# Substitutions in a minibinder against ribosomal RNA large subunit methyltransferase H

The target was ribosomal RNA large subunit methyltransferase H from Bdellovibrionota.

Target sequence: MARQIHLIVVGKLKDPHLEAVENDYLKRINNPELVIHEVKASAENKEAEAEAILKKVRDLSQGGGTHMIAMTEWGKRSTSVNFAEWTRQLIERPAKIFFIIAGAEGFSEEILKNCQERISLSELTFPHKLARILLVEQLYRAQTIRSGHPYHN

Starting binder: MTFEELKEKAVEDTRKIKKTNDKKKKREWSDDIYRIMAIVIMEFGGEHLIELVKAIQEAAAEQ

All structures and binding effects described here were predicted by a model, and experiments might show otherwise.

Round 1. The binder substitutions D31H/I41W ranked worse than the starting design, which remained the current lead. Asp31 had hydrogen-bonded to target His17, close to the like-charged target Asp15. Ile41 had rested against target Val21, Ile133 and Glu137, with a backbone hydrogen bond to target Tyr25. The variant could not be placed reliably. Tryptophan may have been too bulky for that site, though neither change was tested alone.

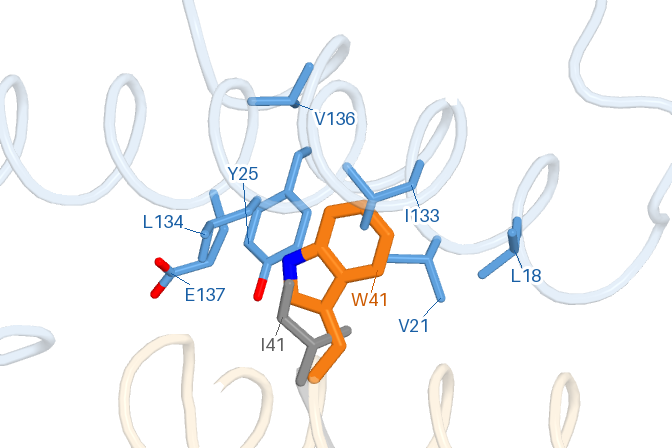
I41W overlaid on the earlier pose near target Val21, Tyr25 and Ile133, with the old side chain gray, the new one orange and target residues blue. These views use one predicted model apiece and draw its polar contacts as dashes; a bond that most other predictions lack is treated as absent in the text.

Round 2. R35H/G46R ranked about level with the current lead and was not kept. Binder Arg35 had leaned on target His17, and the backbone of Gly46 had hydrogen-bonded to target Glu137. An arginine near a glutamate might suggest a salt bridge, but no dependable binding geometry emerged to support one.

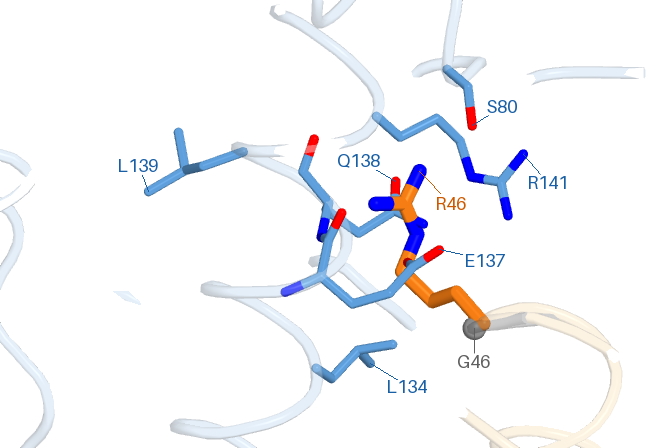
G46R overlaid on the earlier pose near target Leu134, Glu137 and Arg141.

Round 3. Y34W/Q57S underperformed in silico. Binder Tyr34 had lain against target Asp15 and Leu18, while Gln57 had hydrogen-bonded to the backbone of target Thr125. The new contacts were uncertain. Serine may have been too short to reach that backbone, or the larger indole may have fitted poorly in place of tyrosine.

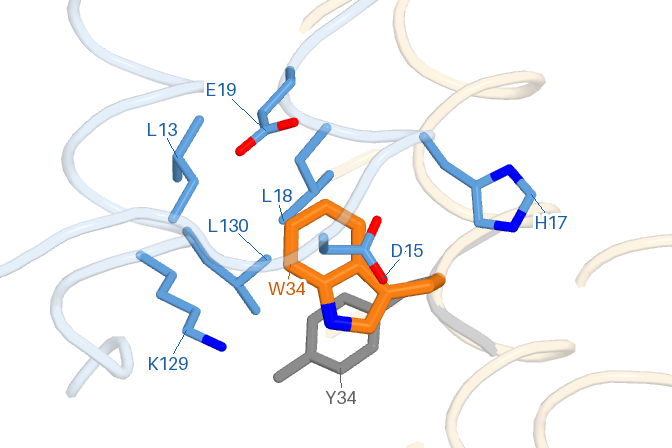
Y34W overlaid on the earlier pose near target Asp15, Leu18 and Lys129.

Round 4. V53L/Q57K left the ranking essentially unchanged, so the current lead stood. Binder Val53 had touched target Leu124 and Phe126, a helical turn from the bond between Gln57 and target Thr125. Leucine preserved hydrophobic character and lysine could still donate a hydrogen bond, but the variant's placement was too doubtful to show either contact.

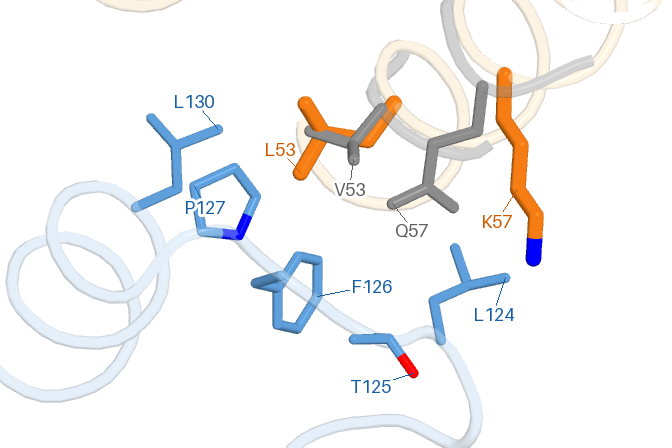
V53L/Q57K with target Leu124, Thr125 and Phe126.

Round 5. With G45Y/K54W, the modelled interaction got weaker. Gly45, in a binder loop, had only grazed target Glu137, Arg141 and Tyr151, and Lys54 had lain along target Leu124. Two large aromatic groups offered more surface to bury, yet gave no well-defined complex. Crowding or lost loop flexibility may have contributed.

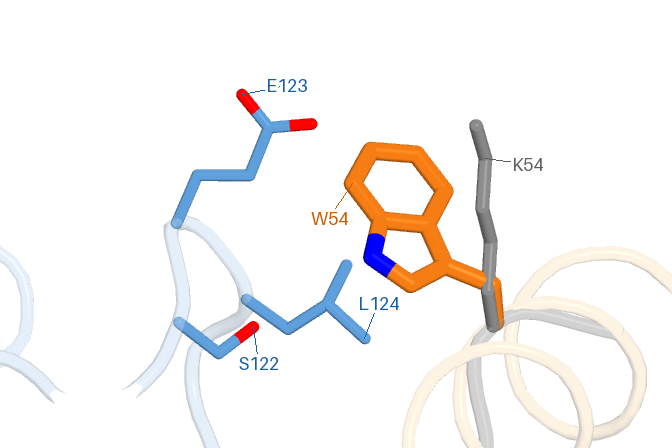
K54W overlaid on the earlier pose near target Ser122, Glu123 and Leu124.

Round 6. G45N, on its own, ranked worse. Asparagine could in principle have hydrogen-bonded to nearby target Glu137, Arg141 or Tyr151, but the model settled on no clear arrangement. Glycine adopts backbone angles that most residues find costly, so the binder loop may have needed that freedom, or simply lacked room for a side chain.

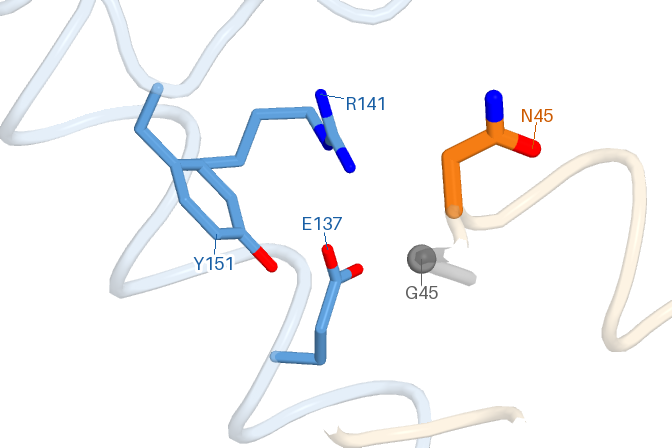
G45N overlaid on the earlier pose near target Glu137, Arg141 and Tyr151.

Round 7. Y34S/G45L was less likely to bind, by the model. Serine removed the binder ring that had covered target Asp15 and Leu18, and leucine replaced the loop glycine. No trustworthy contacts could be read. Since replacing Gly45 alone had already been unfavorable, this pair could not establish how much Tyr34 mattered.

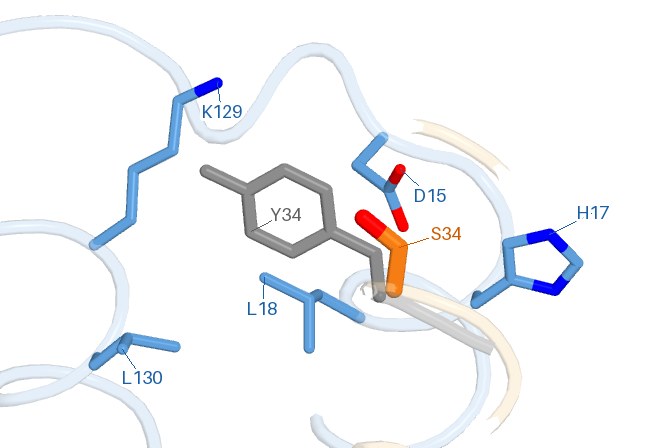
Y34S overlaid on the earlier pose near target Asp15, His17 and Leu18.

Round 8. E8A/R27A ranked better and became the current lead. Positions 8 and 27, in the binder's first and second helices, made no lasting contact with the target before or after, so contacts did not explain the gain. Alanine favors helices and may have steadied the fold, but the share of each substitution was unknown.

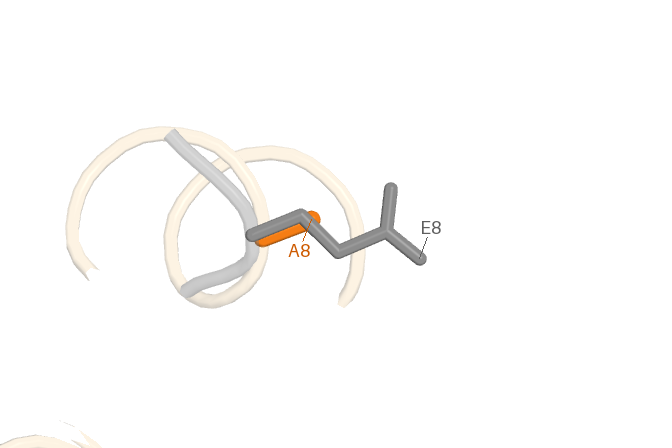
E8A, with no target residue near enough to draw.

Round 9. D31H/Q57M underperformed the current lead in silico, and its position on the target was unresolved. Histidine removed a negative charge near target Asp15, but also replaced the binder's hydrogen-bond partner for target His17. Methionine lacked the donor group that Gln57 could offer the backbone of target Thr125. Losing either polar contact could have accounted for the decline.

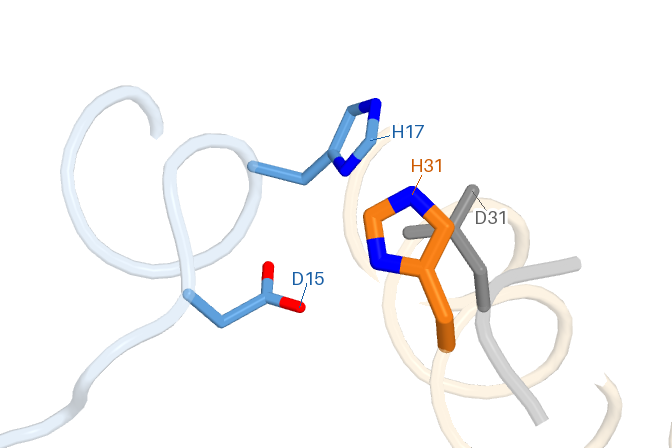
D31H with target Asp15 and His17.

Round 10. L6W strengthened the modelled interaction and was carried forward. Neither leucine nor tryptophan at this first-helix position held a steady target contact. Elsewhere, binder Val53 gained contact with target Leu130, while the backbone bond from Gly46 to target Glu137 disappeared. The benefit was probably indirect, perhaps through a change in how the binder's helices sat together.

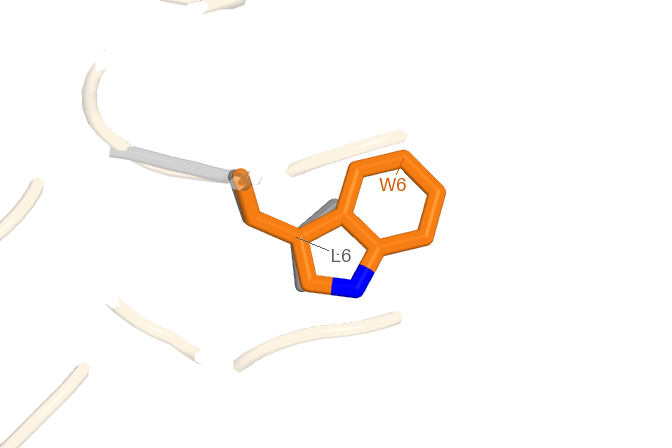
L6W, with no target residue within drawing range.

Round 11. K16R/M37F ranked worse than the current lead. Binder position 16 did not engage the target with either side chain. Phe37 met target Leu130 as Met37 had, but the contact between binder Val53 and that same leucine was lost. The rigid ring may have disturbed packing that flexible methionine allowed, although an effect of Arg16 could not be excluded.

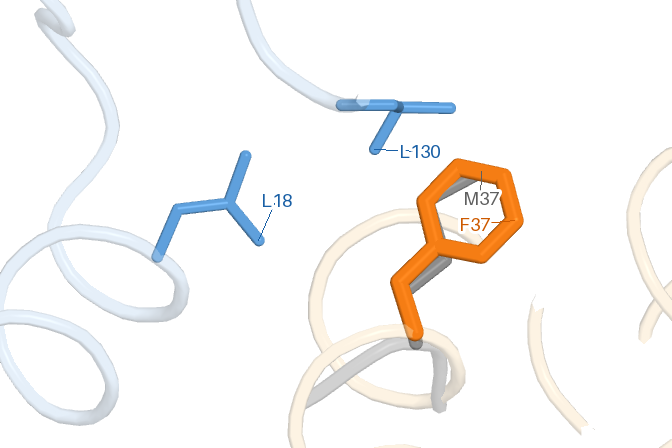
M37F with target Leu18 and Leu130.

Round 12. A8E/A27R made the modelled interaction far weaker. This restored the two original binder residues with Trp6 now present, and the complex became ill-defined. Neither alanine had been a steady target contact, yet the reversal reinforced round 8: the pair mattered, presumably through the binder's own structure.

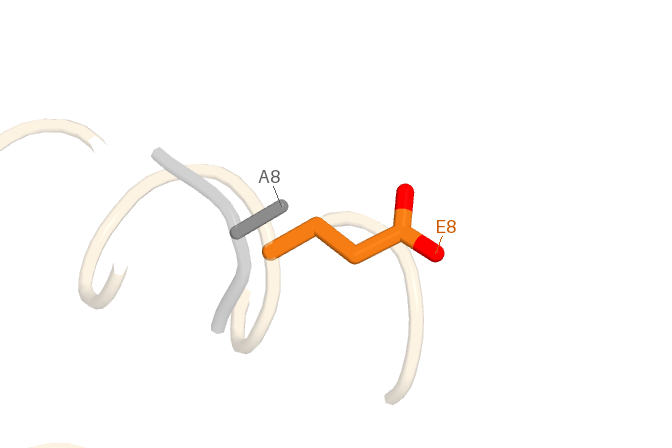
A8E, with no target residue close enough to show.

Round 13. A38N/I50M ranked far worse. Binder Ala38 had sat against target His17, and Ile50 had nestled among target Ser122, Phe126 and Leu134. Without a credible placement for the variant, two explanations stayed open: asparagine may have crowded a spot suited to a methyl group, or methionine may have filled the hydrophobic patch less well than branched isoleucine.

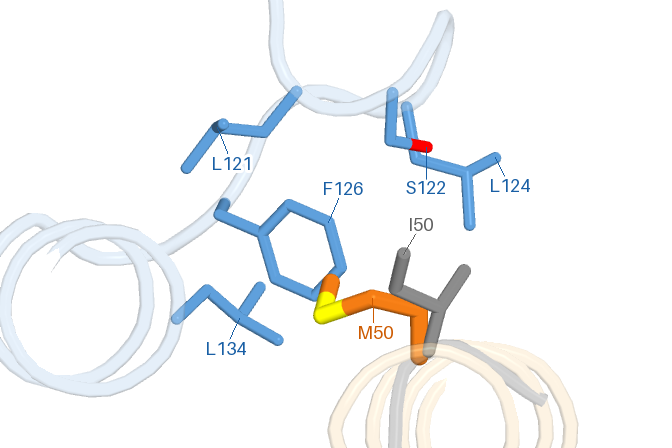
I50M overlaid on the earlier pose near target Ser122, Phe126 and Leu134.

Round 14. M42K/I50F was far less likely to bind, by the model, and its contacts could not be assigned. Binder Met42 had touched target Val21 and Asp24. Lysine might have paired with the aspartate, but would also have brought charge beside the valine. Phenylalanine may have been too large for the space Ile50 occupied beside target Phe126 and Leu134.

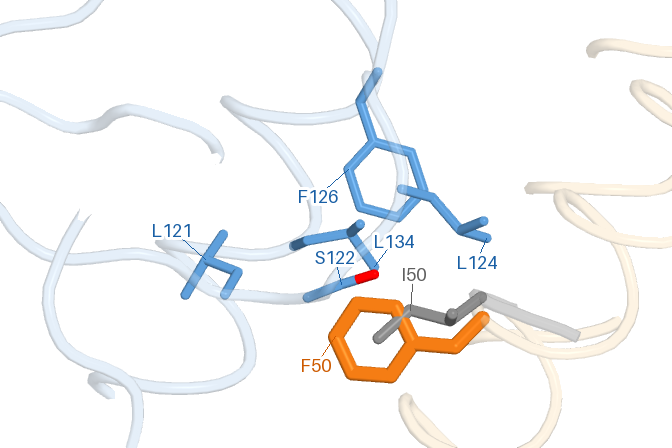
I50F with target Ser122, Phe126 and Leu134.

Round 15. D31S/M37K underperformed in silico. Binder Asp31 had both pressed against and hydrogen-bonded to target His17, whereas Ser31 only brushed it. Lys37 still reached target Leu130, but carried a charge toward a hydrophobic partner. Any relief of repulsion from target Asp15 was apparently outweighed by one or both of these costs.

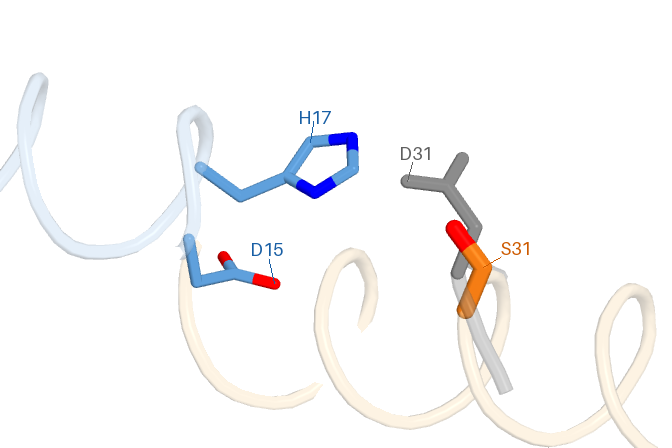
D31S with target Asp15 and His17.

Round 16. V53I/Q57K outperformed the current lead in silico and replaced it. Binder Ile53 kept valine's contacts with target Phe126 and Leu130, and Lys57 kept the hydrogen bond to the backbone of target Thr125, although Lys54 lost contact with target Leu124. Isoleucine's extra carbon may have filled the patch more snugly. Q57K had brought no gain alongside V53L in round 4, but the background differed, so neither substitution could take sole credit.

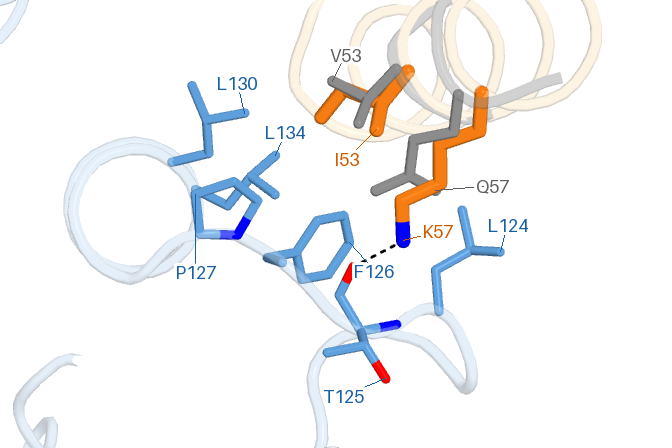
V53I/Q57K with target Thr125, Phe126 and Leu130.

Round 17. With Y34W/G45R, the design ranked far worse and had no reliable bound arrangement. Binder Tyr34 had by now been contacting target Lys129 as well as Asp15 and Leu18, and tryptophan may have disrupted that fit. Arginine replaced the loop glycine near target Glu137 and Arg141. Given the earlier Gly45 variants, loss of glycine was a more general explanation than charge.

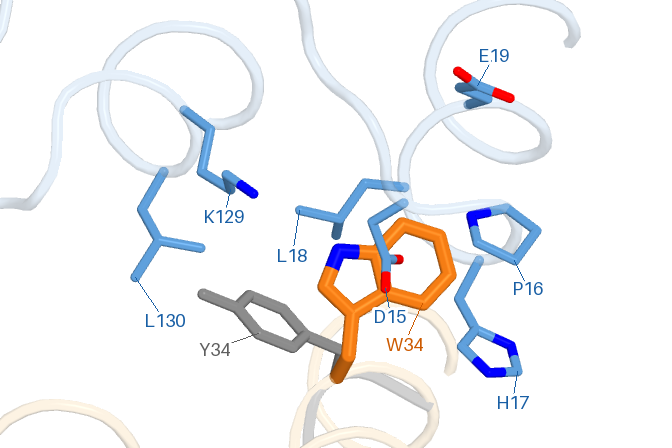
Y34W overlaid on the earlier pose beside target Asp15, Leu18 and Lys129.

Round 18. K19A left the design far less likely to bind, by the model. Neither residue at this first-helix position contacted the target consistently. The binder even regained the Gly46 backbone bond to target Glu137 and the Lys54 contact with target Leu124, so contacts did not explain the drop. A richer set of contacts was no guarantee of a better prediction.

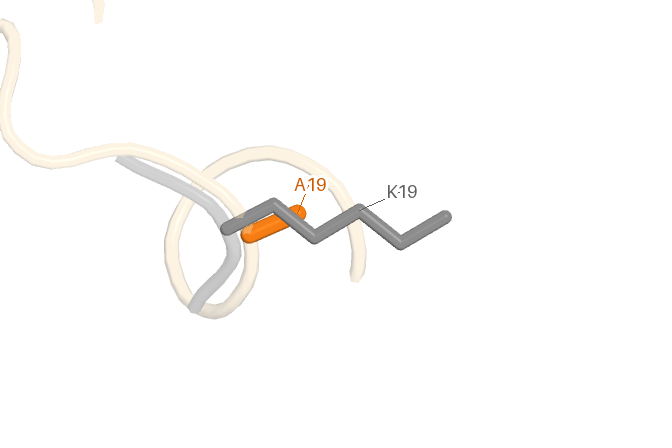
K19A, with no target residue near enough to appear.

Round 19. K9I/S30N ranked better and became the current lead. Positions 9 and 30, in the binder's first and second helices, had no persistent target contacts in either form. An effect on the binder's fold was plausible, but the interface offered no explanation and the two substitutions were not separated.

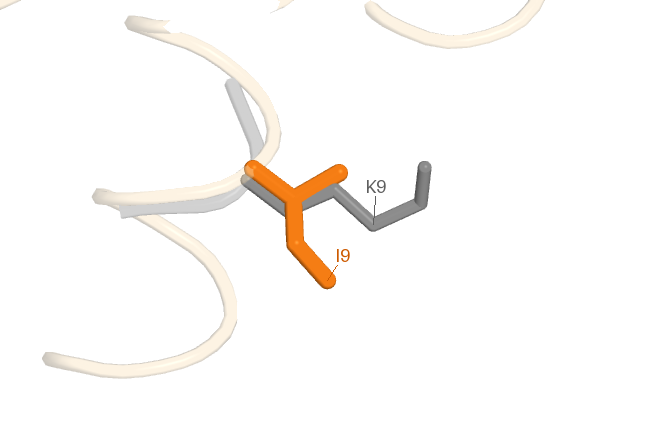
K9I, with no target residue close enough to draw.

The best design overall carried L6W/E8A/K9I/R27A/S30N/V53I/Q57K. It ranked far better than the start, and its interface was predicted with confidence.

Final binder: MTFEEWKAIAVEDTRKIKKTNDKKKKAEWNDDIYRIMAIVIMEFGGEHLIELIKAIKEAAAEQ

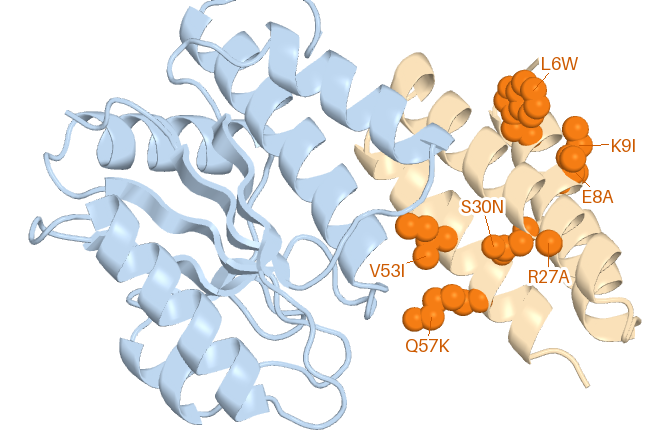
The final complex, with the target pale blue, the binder pale orange and side chains that differ from the start as orange spheres.

The predictions favored a hydrophobic face of medium-sized side chains on the binder's second and third helices. Ile41 met target Val21, Ile133, Leu134 and Glu137, and Met42 met target Val21, Asp24 and Tyr25. Binder Met37, Leu49, Ile50 and Ile53 together covered target Phe126, Leu130 and Leu134. At one edge, binder Tyr34 lay against target Asp15, Leu18 and Lys129, while Arg35, the small Ala38 and the hydrogen-bonding Asp31 surrounded target His17. At the other, binder position 57 appeared to suit a long hydrogen-bond donor, glutamine or lysine, for the backbone of target Thr125.

The predictions disfavored replacing binder Gly45 or trading Lys19 for alanine. Evidence from paired substitutions, and therefore less certain, also argued against aromatic bulk at binder positions 37, 41 and 50, lysine at 37 and 42, and the replacements tried for Asp31, Tyr34 and Ala38. Five of the seven retained substitutions made no steady target contact. Against this target, the model favored conservative changes on the binding face, combined with changes to the helices that supported it.